# Side-chain changes in an antibody Fv against a cyanobacterial DUF2283 protein

The target is a DUF2283 domain-containing protein from Cyanophyceae, possibly a single domain of it: MDNLKIYHDQQAKTLTIWFDDPQKEFLVDEVEENLSLIKDQQGNIIGIERLNYLGTKLDASKVEFVDF

The starting Fv, with heavy and light chains each numbered sequentially: VH: QVQLVQSGAEVKKPGSSVKVSCKASGGTSYRLIIGWVRQAPGQGLEWVGSVILYDGDTNYARKFQGRVTITADKSSNIAYMELTSLRFEDTAVYYCARLTRRSNWPPGRGPVYGIIVWGQGTTVTVSS VL: QSALTQPPSASGSPGQSVTISCTGTYNDVGDLNYVSWYQQHAGKVPKLMIFEASKRPSGVPDRFSGSKSGNTASLTVSGLQAEDEADYYCSSSVNGAISLVFGGGTKLTVL

Folding the sequences together gives this model.
């Protein structure tokens, strides 16, 4: 995986975080209301999708990076 | 991963009803969606309808509206399909199937569904 | 009126390529970018061969490929083998509903 990707669709109100290539998507497994795991064919989690996300527009200046 | 096991074969008379069960196991999905597909001998695949196990919400193909009832028992993870006023042309194999939604990526697409797991099928024979 | 149209039959000799089409006849079917293809041998459960128009599940040989252009999706079987003789169905999602539509099926014969 090259980059951590965060996608926000303001119209559909979805926030998606990708841990791997989205083209590997095989199964979307809803594990809680408005929270789904995106899995590849081997069952590895390659993304998280939040439905009904009411957060504000993504802004890189409001993202905190913390390394241990 | 989810596995689907269906109830056994049925022989029914015209005018009667049949109820086929589909037990989902091996999964942890909060909102499991079960669809029903039938196939008459020598014929193609035909969509019957669907149910969301969590809340019992259903969608029926227009052809079956009024004769089909699809229900769910969330506590046991069993979906049922009941077809009433049976006719000879209802003779078919009835499959249950697990549907999954595609993610909202790329953005702007509407919800799209597909079958990822098929049950083994239940043969329903309608004969006098 | 069928929402997805497939030819009723297709044939080819071993080693050749065969393409099976799936055409949407009205705009009331879902986006053909998400067409699935199923293989069904006689008396067996359908098996997923292609999803999202062109993606191949694990275990499906790479001689099976999918594509789409306009309102037509295609399944191509290259290097045709005897075991490819089966019925093939396309399927698409119906807009605005948890509902699917299937094409009428194509019987593929290996000569």
């Amino acid at each position: 995986m090259d980059n951590l990707k965060i996608y926000h669709d303001q119209q559909a109100k979805t926030l998606t975080i990708w841990f791997d290539d989205p083209q590997k998507e095989f199964l979307v497994d809803e594990v809680e209301e408005n929270l789904s795991l995106i899995k590849d064919q081997q069952g590895n989690i390659i993304g998280i999708e939040r439905l009904n996300y009411l957060g504000t527009k993504l802004d890189a200046s409001k993202v905190e990076f913390v390394d241990f | 991963q989810v596995q689907l096991v269906q109830s056994g074969a049925e022989v029914k008379k015209p005018g009667s009803s049949v109820k086929v069960s589909c037990k989902a196991s091996g999964g942890t999905s909060y909102r499991l969606i079960i669809g029903w597909v039938r196939q008459a001998p020598g014929q193609g695949l035909e969509w019957v309808g669907s149910v969301i196990l969590y809340d019992g919400d259903t969608n029926y193909a227009r052809k079956f509206q009024g004769r089909v009832t699809i229900t769910a028992d969330k506590s046991s993870n069993i979906a049922y399909m009941e077809l009433t006023s049976l006719r000879f042309e209802d003779t078919a194999v009835y499959y249950c199937a697990r549907l999954t939604r595609r993610s909202n990526w790329p953005p702007g697409r509407g919800p799209v569904y597909g079958i990822i797991v098929w049950g083994q099928g239940t043969t329903v024979t309608v004969s006098s | 009126q069928s929402a997805l149209t497939q030819p009723p039959s297709a044939s080819g000799s071993p080693g050749q390529s065969v393409t099976i089409s799936c055409t949407g006849t009205y705009n009331d079917v879902g986006d053909l970018n998400y067409v699935s293809w199923y293989q069904q041998h006689a008396g067996k459960v359908p098996k997923l061969m292609i999803f999202e128009a062109s993606k191949r599940p694990s275990g499906v040989p790479d001689r099976f490929s999918g594509s789409k252009s306009g309102n037509t999706a295609s399944l191509t079987v290259s290097g045709l083998q005897a075991e490819d003789e089966a019925d093939y169905y396309c399927s698409s999602s119906v807009n605005g509903a948890i509902s699917l539509v299937f094409g009428g099926g194509t019987k593929l014969t290996v000569l």

All structures and all shifts in binding described here are computational predictions, untested by experiment.

## Heavy Y30→H / light F51→H

This double change is strongly disfavored by the calculation. In the parent, heavy Y30 in CDR-H1 lies along target residues E30 to E33 and forms a main-chain hydrogen bond with E30. Light F51, a framework residue, rests against target F26. The variant cannot be placed reliably on the target. Histidine is smaller and more polar than either original ring and may cover these surfaces poorly, but the two effects cannot be separated.

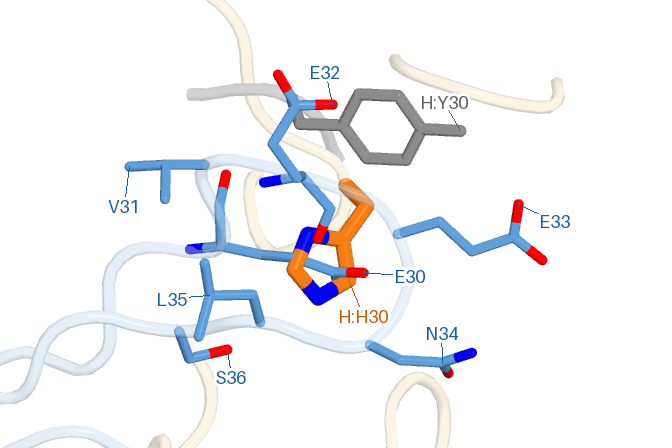
Heavy Y30→H beside target E30 to S36, with the variant overlaid on the parent's pose (old side chain gray, new orange, target blue). Each close-up shows one of several predicted models, with close polar atoms joined by dashes; the discussion ignores those that don't recur across predictions.

## Light P57→V

Valine at this CDR-L2 position is expected to enhance affinity, and the variant becomes the parent. Like proline, it only grazes target Q41. The differences lie nearby: light F51 gains contact with Q41, while light S58 loses a hydrogen bond to it. Removing the proline ring may let the loop settle differently around Q41.

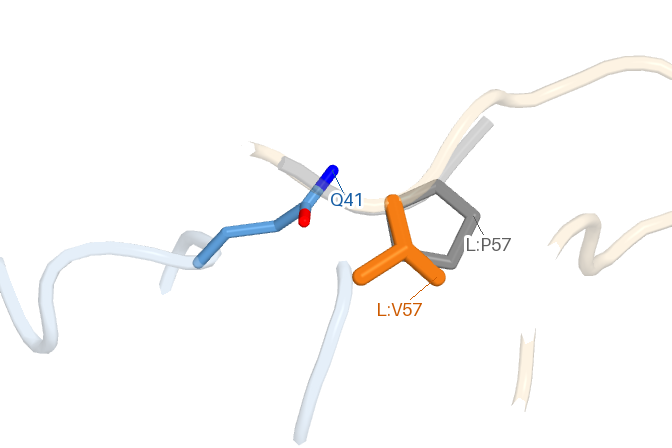
Light P57→V near target Q41.

## Light F51→W

The tryptophan variant ranks lower and is set aside. Phenylalanine touches both target F26 and Q41, whereas tryptophan retains only F26. The larger ring apparently fits less well between them.

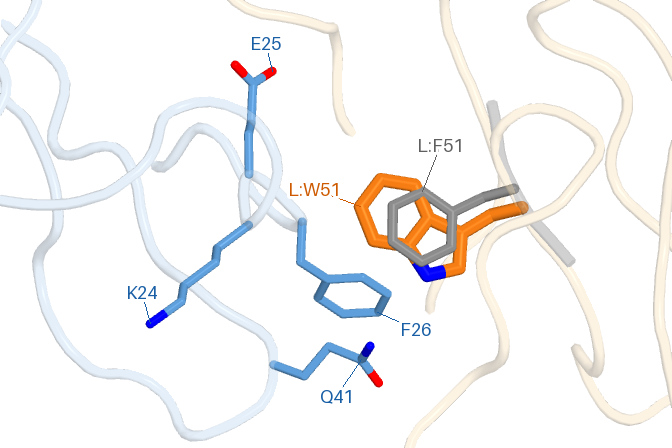
Light F51→W with target K24, E25, F26 and Q41.

## Heavy Y30→V/R31→S/R102→D

Together these changes rank far lower, and the model finds no dependable binding arrangement. They remove the Y30 ring from target E30 to E33, the R31 salt bridge to target E30, and the arginine in CDR-H3 that hydrogen-bonds to the target F26 backbone. Exchanging two positive charges for a neutral and a negative group probably suits this acidic surface badly, although no single change can be blamed.

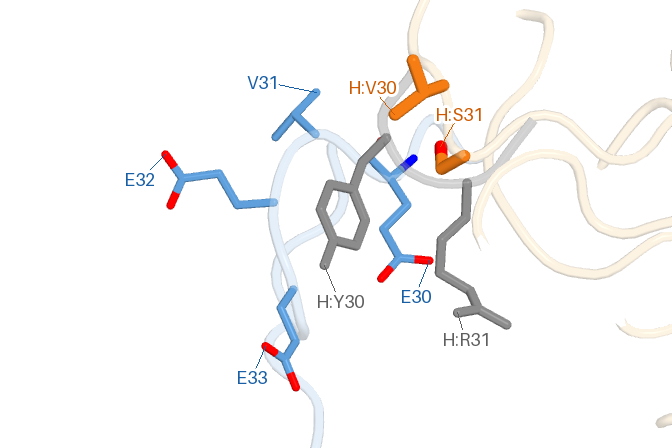
Heavy Y30→V/R31→S beside target E30 to E33, with the variant superimposed on the parent's pose.

## Heavy W105→Y

The calculation is indifferent to this CDR-H3 change, so tryptophan stays. Tyrosine meets the same target residues, Y7, W18 and P22. In this parent, either large aromatic side chain seems able to cover the ring-rich patch.

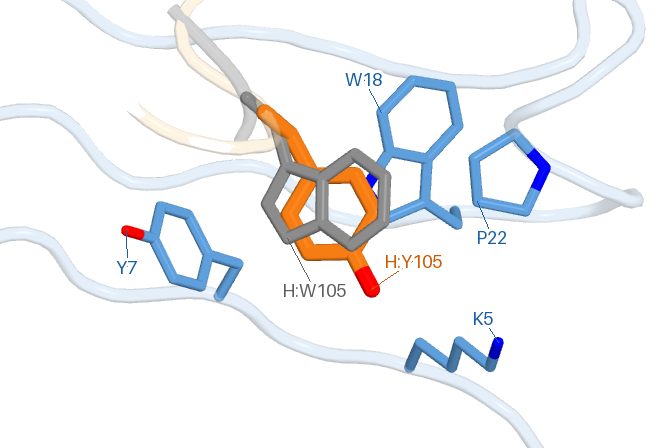
Heavy W105→Y with target K5, Y7, W18 and P22.

## Heavy N104→H/G114→R

This CDR-H3 pair is favored by the calculation and is carried forward. Glycine 114 has no lasting contact with the target, but arginine lies against target F26 and hydrogen-bonds to its backbone. At 104, asparagine's hydrogen bonds to target T14 and E49 give way to a glancing contact between histidine and D9. Heavy W105 also loses its hold on target Y7, W18 and P22. The arginine, which adds positive charge as well as contact, is a plausible source of the gain, but it is not tested alone.

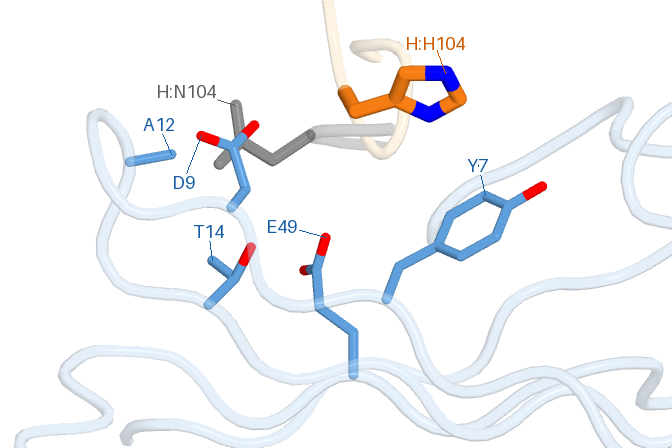
Heavy N104→H with target Y7, D9, A12, T14 and E49.

## Heavy I116→V / light N95→S

Predicted affinity is essentially unchanged, and the parent is retained. At heavy 116 in CDR-H3, valine preserves isoleucine's contact with target L27, so the extra carbon appears dispensable. Light 95 in CDR-L3 does not engage the target with either side chain.

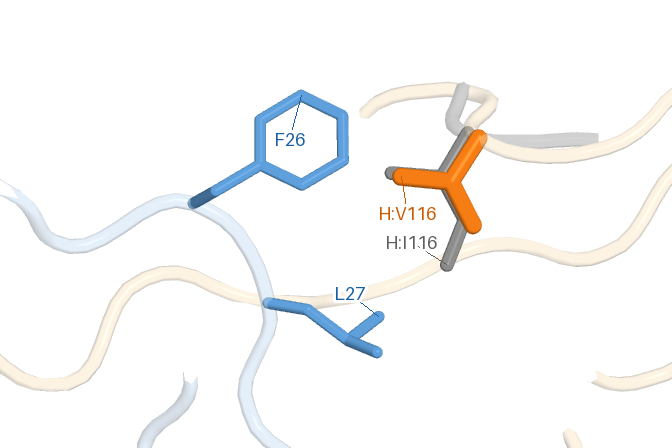
Heavy I116→V next to target F26 and L27.

## Heavy R31→K

Lysine ranks level with arginine and is not adopted. It still lies against target E30 but lacks the salt bridge, while heavy I116 picks up contact with target F26. That particular ion pair seems unnecessary, at least when a long, positive side chain remains.

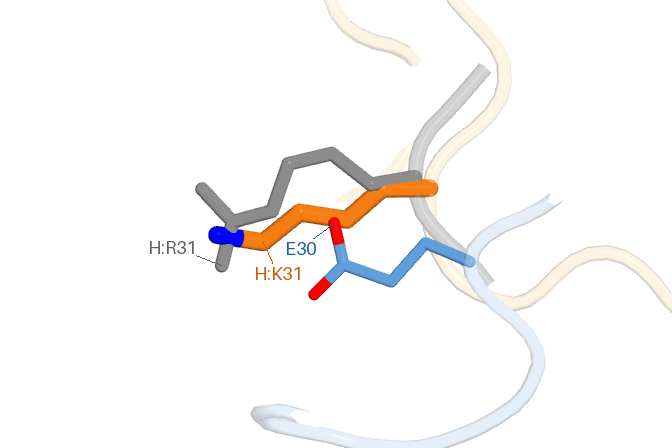
Heavy R31→K next to target E30.

## Light N95→S

On its own, this change is neutral in the calculation, and asparagine stays. Neither residue holds a contact with the target. The result also suggests that heavy I116→V, its earlier partner, has little effect in this parent.

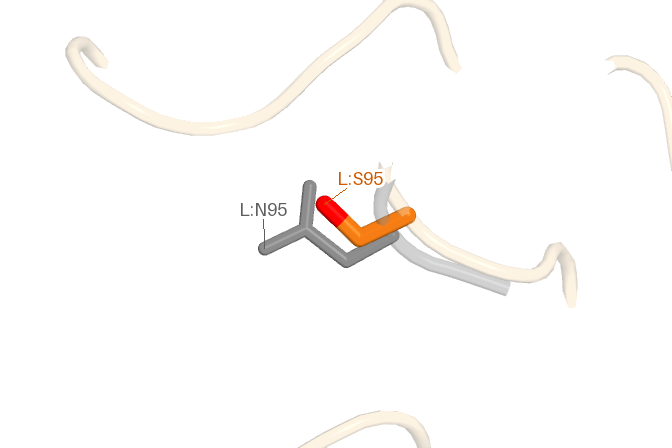
Light N95→S, with no target residue near enough to show.

## Heavy R102→K/I116→V / light V57→A

The triple variant is expected to enhance affinity and becomes the parent. Heavy R102 by now only brushes target E25 and V28, whereas lysine lies along E25 and forms a salt bridge with it. Heavy V116 touches target F26 as well as L27, and light A57 remains marginal to target Q41. Heavy H104 also engages more fully, hydrogen-bonding to target D9, touching T14 and bonding through its backbone to E49. A better-seated CDR-H3 could explain the gain, though the credit belongs to the set.

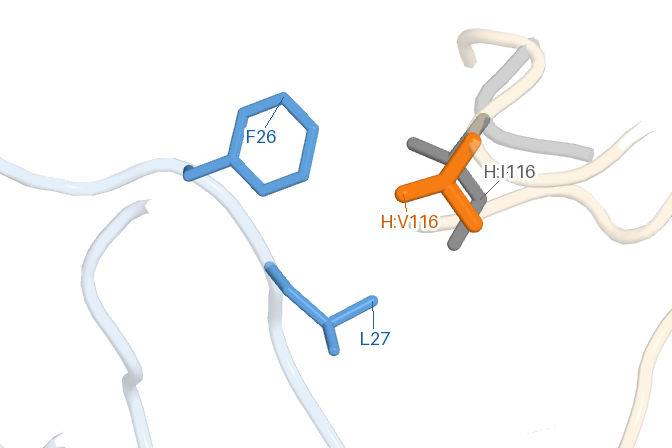
Heavy I116→V alongside target F26 and L27.

## Light S58→R

Arginine leaves the ranking about where it was and is not kept. Like serine, it touches target Q41 and hydrogen-bonds to it through the CDR-L2 main chain, an interaction that needs no particular side chain. Elsewhere, heavy S29 loses its hydrogen bond to target D29 without evident cost.

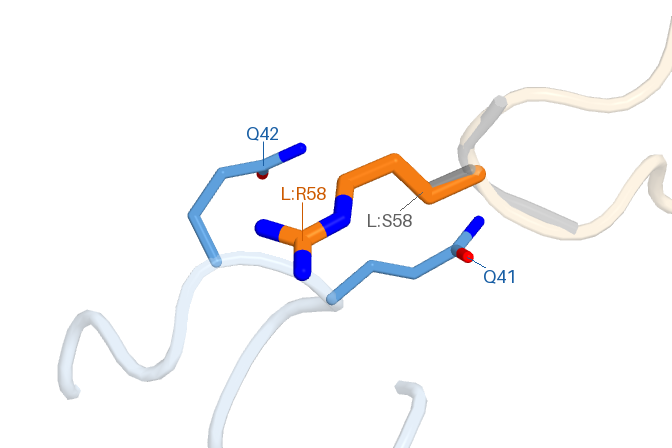
Light S58→R near target Q41 and Q42.

## Heavy T28→S/H104→P/R114→T

The calculation strongly disfavors this combination. T28 in CDR-H1 has only faint contact with target E30 and V31 to lose. Proline at 104 gives up histidine's hydrogen bonds to target D9, T14 and E49, and threonine at 114 no longer reaches target F26. Heavy S103 loses a bond to target E25, and heavy W105 parts from target T16. Proline lacks a backbone NH and restricts loop shape, so it may disturb its neighbors, but its share of the loss is unknown.

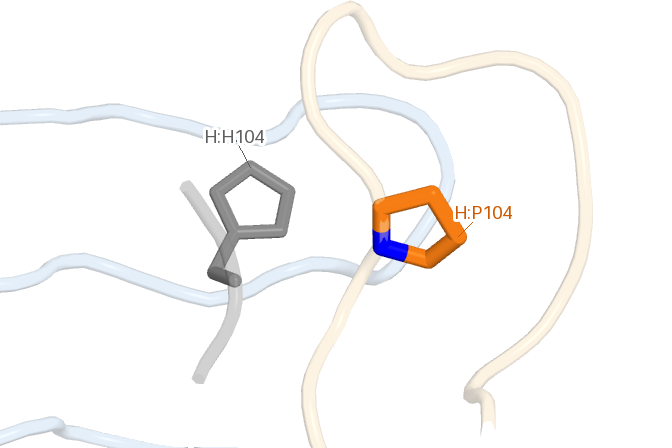
Heavy H104→P, with the parent overlaid on the variant's pose and no target residue close enough to draw.

## Light S58→Q

No appreciable shift in affinity is predicted, so serine remains. Glutamine keeps the interactions with target Q41 and adds a hydrogen bond to Q42, while heavy S29 gains one to the target E30 backbone. Such bonds may do little more than replace bonds to water.

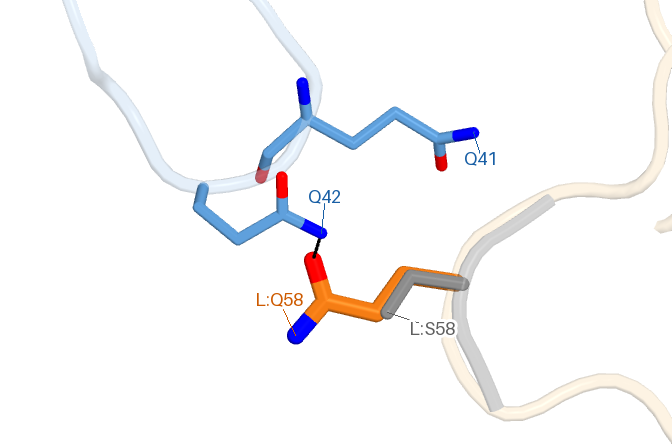
Light S58→Q near target Q41 and Q42.

## Heavy W105→H/R114→H

These two histidines are expected to reduce affinity and are dropped. In the current parent, W105 spreads over target Y7, H8, D9, T16 and W18 and hydrogen-bonds to T16. Histidine sustains none of this. At 114, it loses arginine's backbone hydrogen bond to target F26 and only skims that residue. Heavy K102 and H104 also loosen their contacts. Too little reach at either changed position, or both, may be responsible.

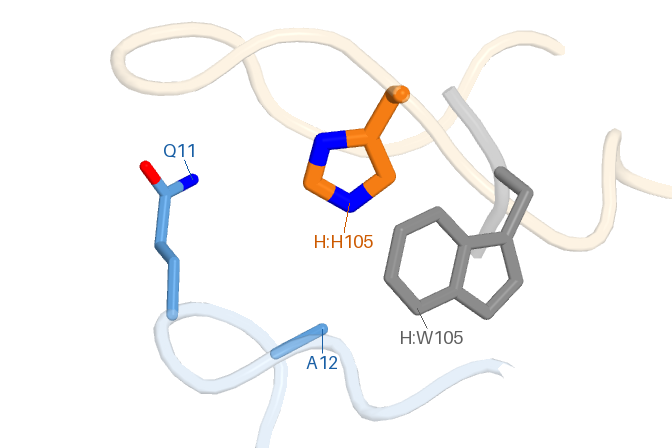
Heavy W105→H with target Q11 and A12, the parent superimposed on the variant's pose.

## Heavy S103→K

Lysine at this CDR-H3 position ranks lower, and serine is retained. Serine touches target I38 and hydrogen-bonds to E25 through both side chain and backbone. Lysine keeps the I38 contact and backbone bond, reaches T14, T16 and W18, and forms a salt bridge with E49. However, the side-chain bond to E25 disappears, heavy H104 loses contacts with target T14 and E49, and heavy W105 leaves target Y7. The long side chain seems to make its contacts at its neighbors' expense.

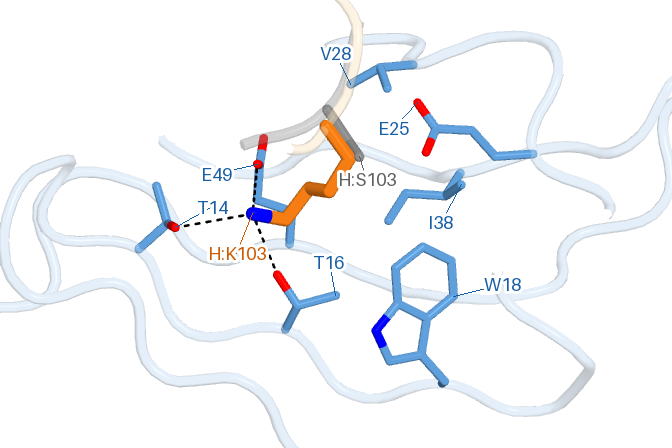
Heavy S103→K among target T14, T16, W18, E25, V28, I38 and E49.

## Heavy R98→G / light F51→G

A large reduction in affinity is predicted for the double glycine variant. Heavy R98, at the base of CDR-H3, loses its salt bridge to target D29, and light 51 is left with only a trace of contact with target F26. Light K55 gains interactions with target E25 and F26, but heavy H104 and W105 lose theirs with target D9 and H8, respectively. Both removed side chains may also support the Fv's own structure, and their contributions are not resolved.

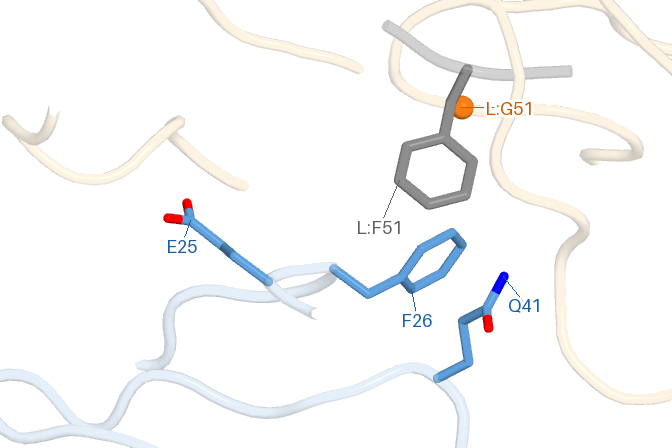
Light F51→G with target E25, F26 and Q41.

## Light F51→M

Methionine is disfavored by the calculation and is not carried forward. It touches target F26 but not Q41. Light K55 and heavy S29 gain hydrogen bonds to the target backbone, yet heavy R114 and light L48 stop pressing against F26, and heavy V116 leaves target L27. A flexible hydrophobic chain apparently organizes this cluster less well than a phenyl ring.

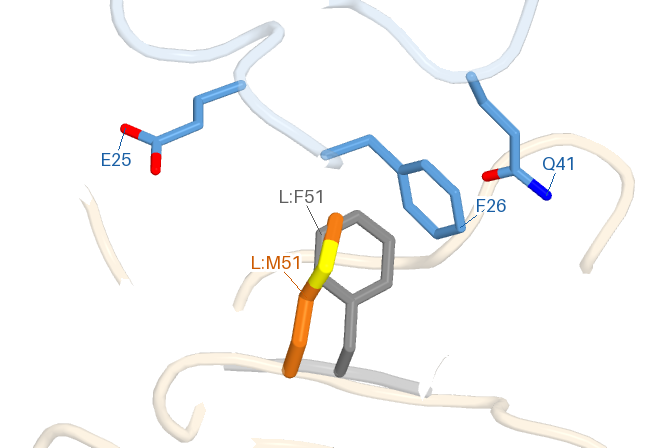
Light F51→M with target E25, F26 and Q41.

## Light F51→S

Serine also ranks below the parent, which keeps phenylalanine. The small polar side chain reaches neither target F26 nor Q41, and a new contact between light K55 and target Q23 does not compensate. Tryptophan, methionine and serine all lose the Q41 contact, which suggests that phenylalanine's shape matters as well as its hydrophobicity.

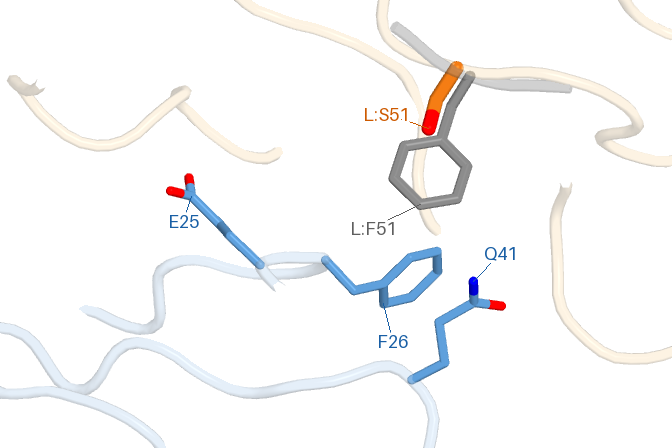
Light F51→S with target E25, F26 and Q41.

## The resulting design

The best design carries heavy R102→K/N104→H/G114→R/I116→V and light P57→A, the last reached by way of valine. It ranks far higher than the starting Fv, and its interface is modelled with confidence.

Its sequence is: VH: QVQLVQSGAEVKKPGSSVKVSCKASGGTSYRLIIGWVRQAPGQGLEWVGSVILYDGDTNYARKFQGRVTITADKSSNIAYMELTSLRFEDTAVYYCARLTRKSHWPPGRGPVYRIVVWGQGTTVTVSS VL: QSALTQPPSASGSPGQSVTISCTGTYNDVGDLNYVSWYQQHAGKVPKLMIFEASKRASGVPDRFSGSKSGNTASLTVSGLQAEDEADYYCSSSVNGAISLVFGGGTKLTVL

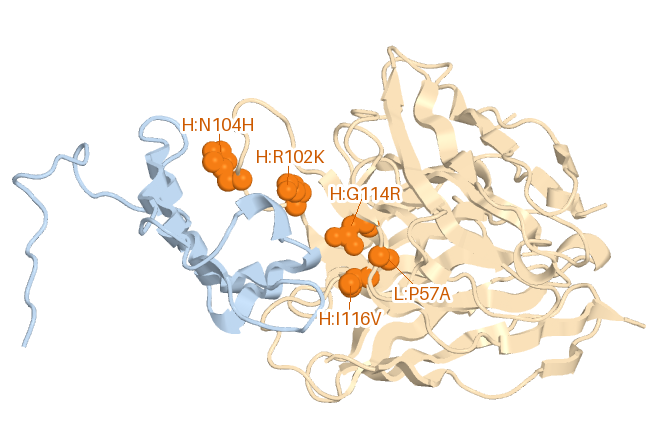
The final complex, with the target pale blue, the binder pale orange and side chains that differ from the start as orange spheres.

## What the predictions favor against this target

The predictions favor enclosing target F26 and L27 with both chains. Phenylalanine at light 51 is the clearest preference, since larger, more flexible and smaller replacements each rank lower. Light L48, a long arginine at heavy 114 and a branched hydrophobic residue at heavy 116 complete the cluster.

Positive side chains face the target's acidic groups: heavy R31 at E30, R98 at D29, R101 at E49 and K102 at E25. Lysine serves equally well at heavy 31. Variants that strip these charges or replace heavy Y30, which covers target E30 to E33, rank far lower, though always with other changes present.

Within CDR-H3, the favored arrangement is a small hydrogen-bonding serine at 103, a polar histidine at 104 facing target D9 and T14, and a large aromatic residue at 105 over target Y7 and W18. Lysine at 103 is best avoided, and proline at 104 and histidine at 105 appear only in disfavored combinations.

CDR-L2 holds target Q41 largely through its backbone. Valine is favored over proline at light 57, and alanine is compatible with the best design, while longer side chains at light 58 bring no predicted benefit. Throughout, added contacts are no guarantee of a higher ranking, especially when they displace those of neighboring residues.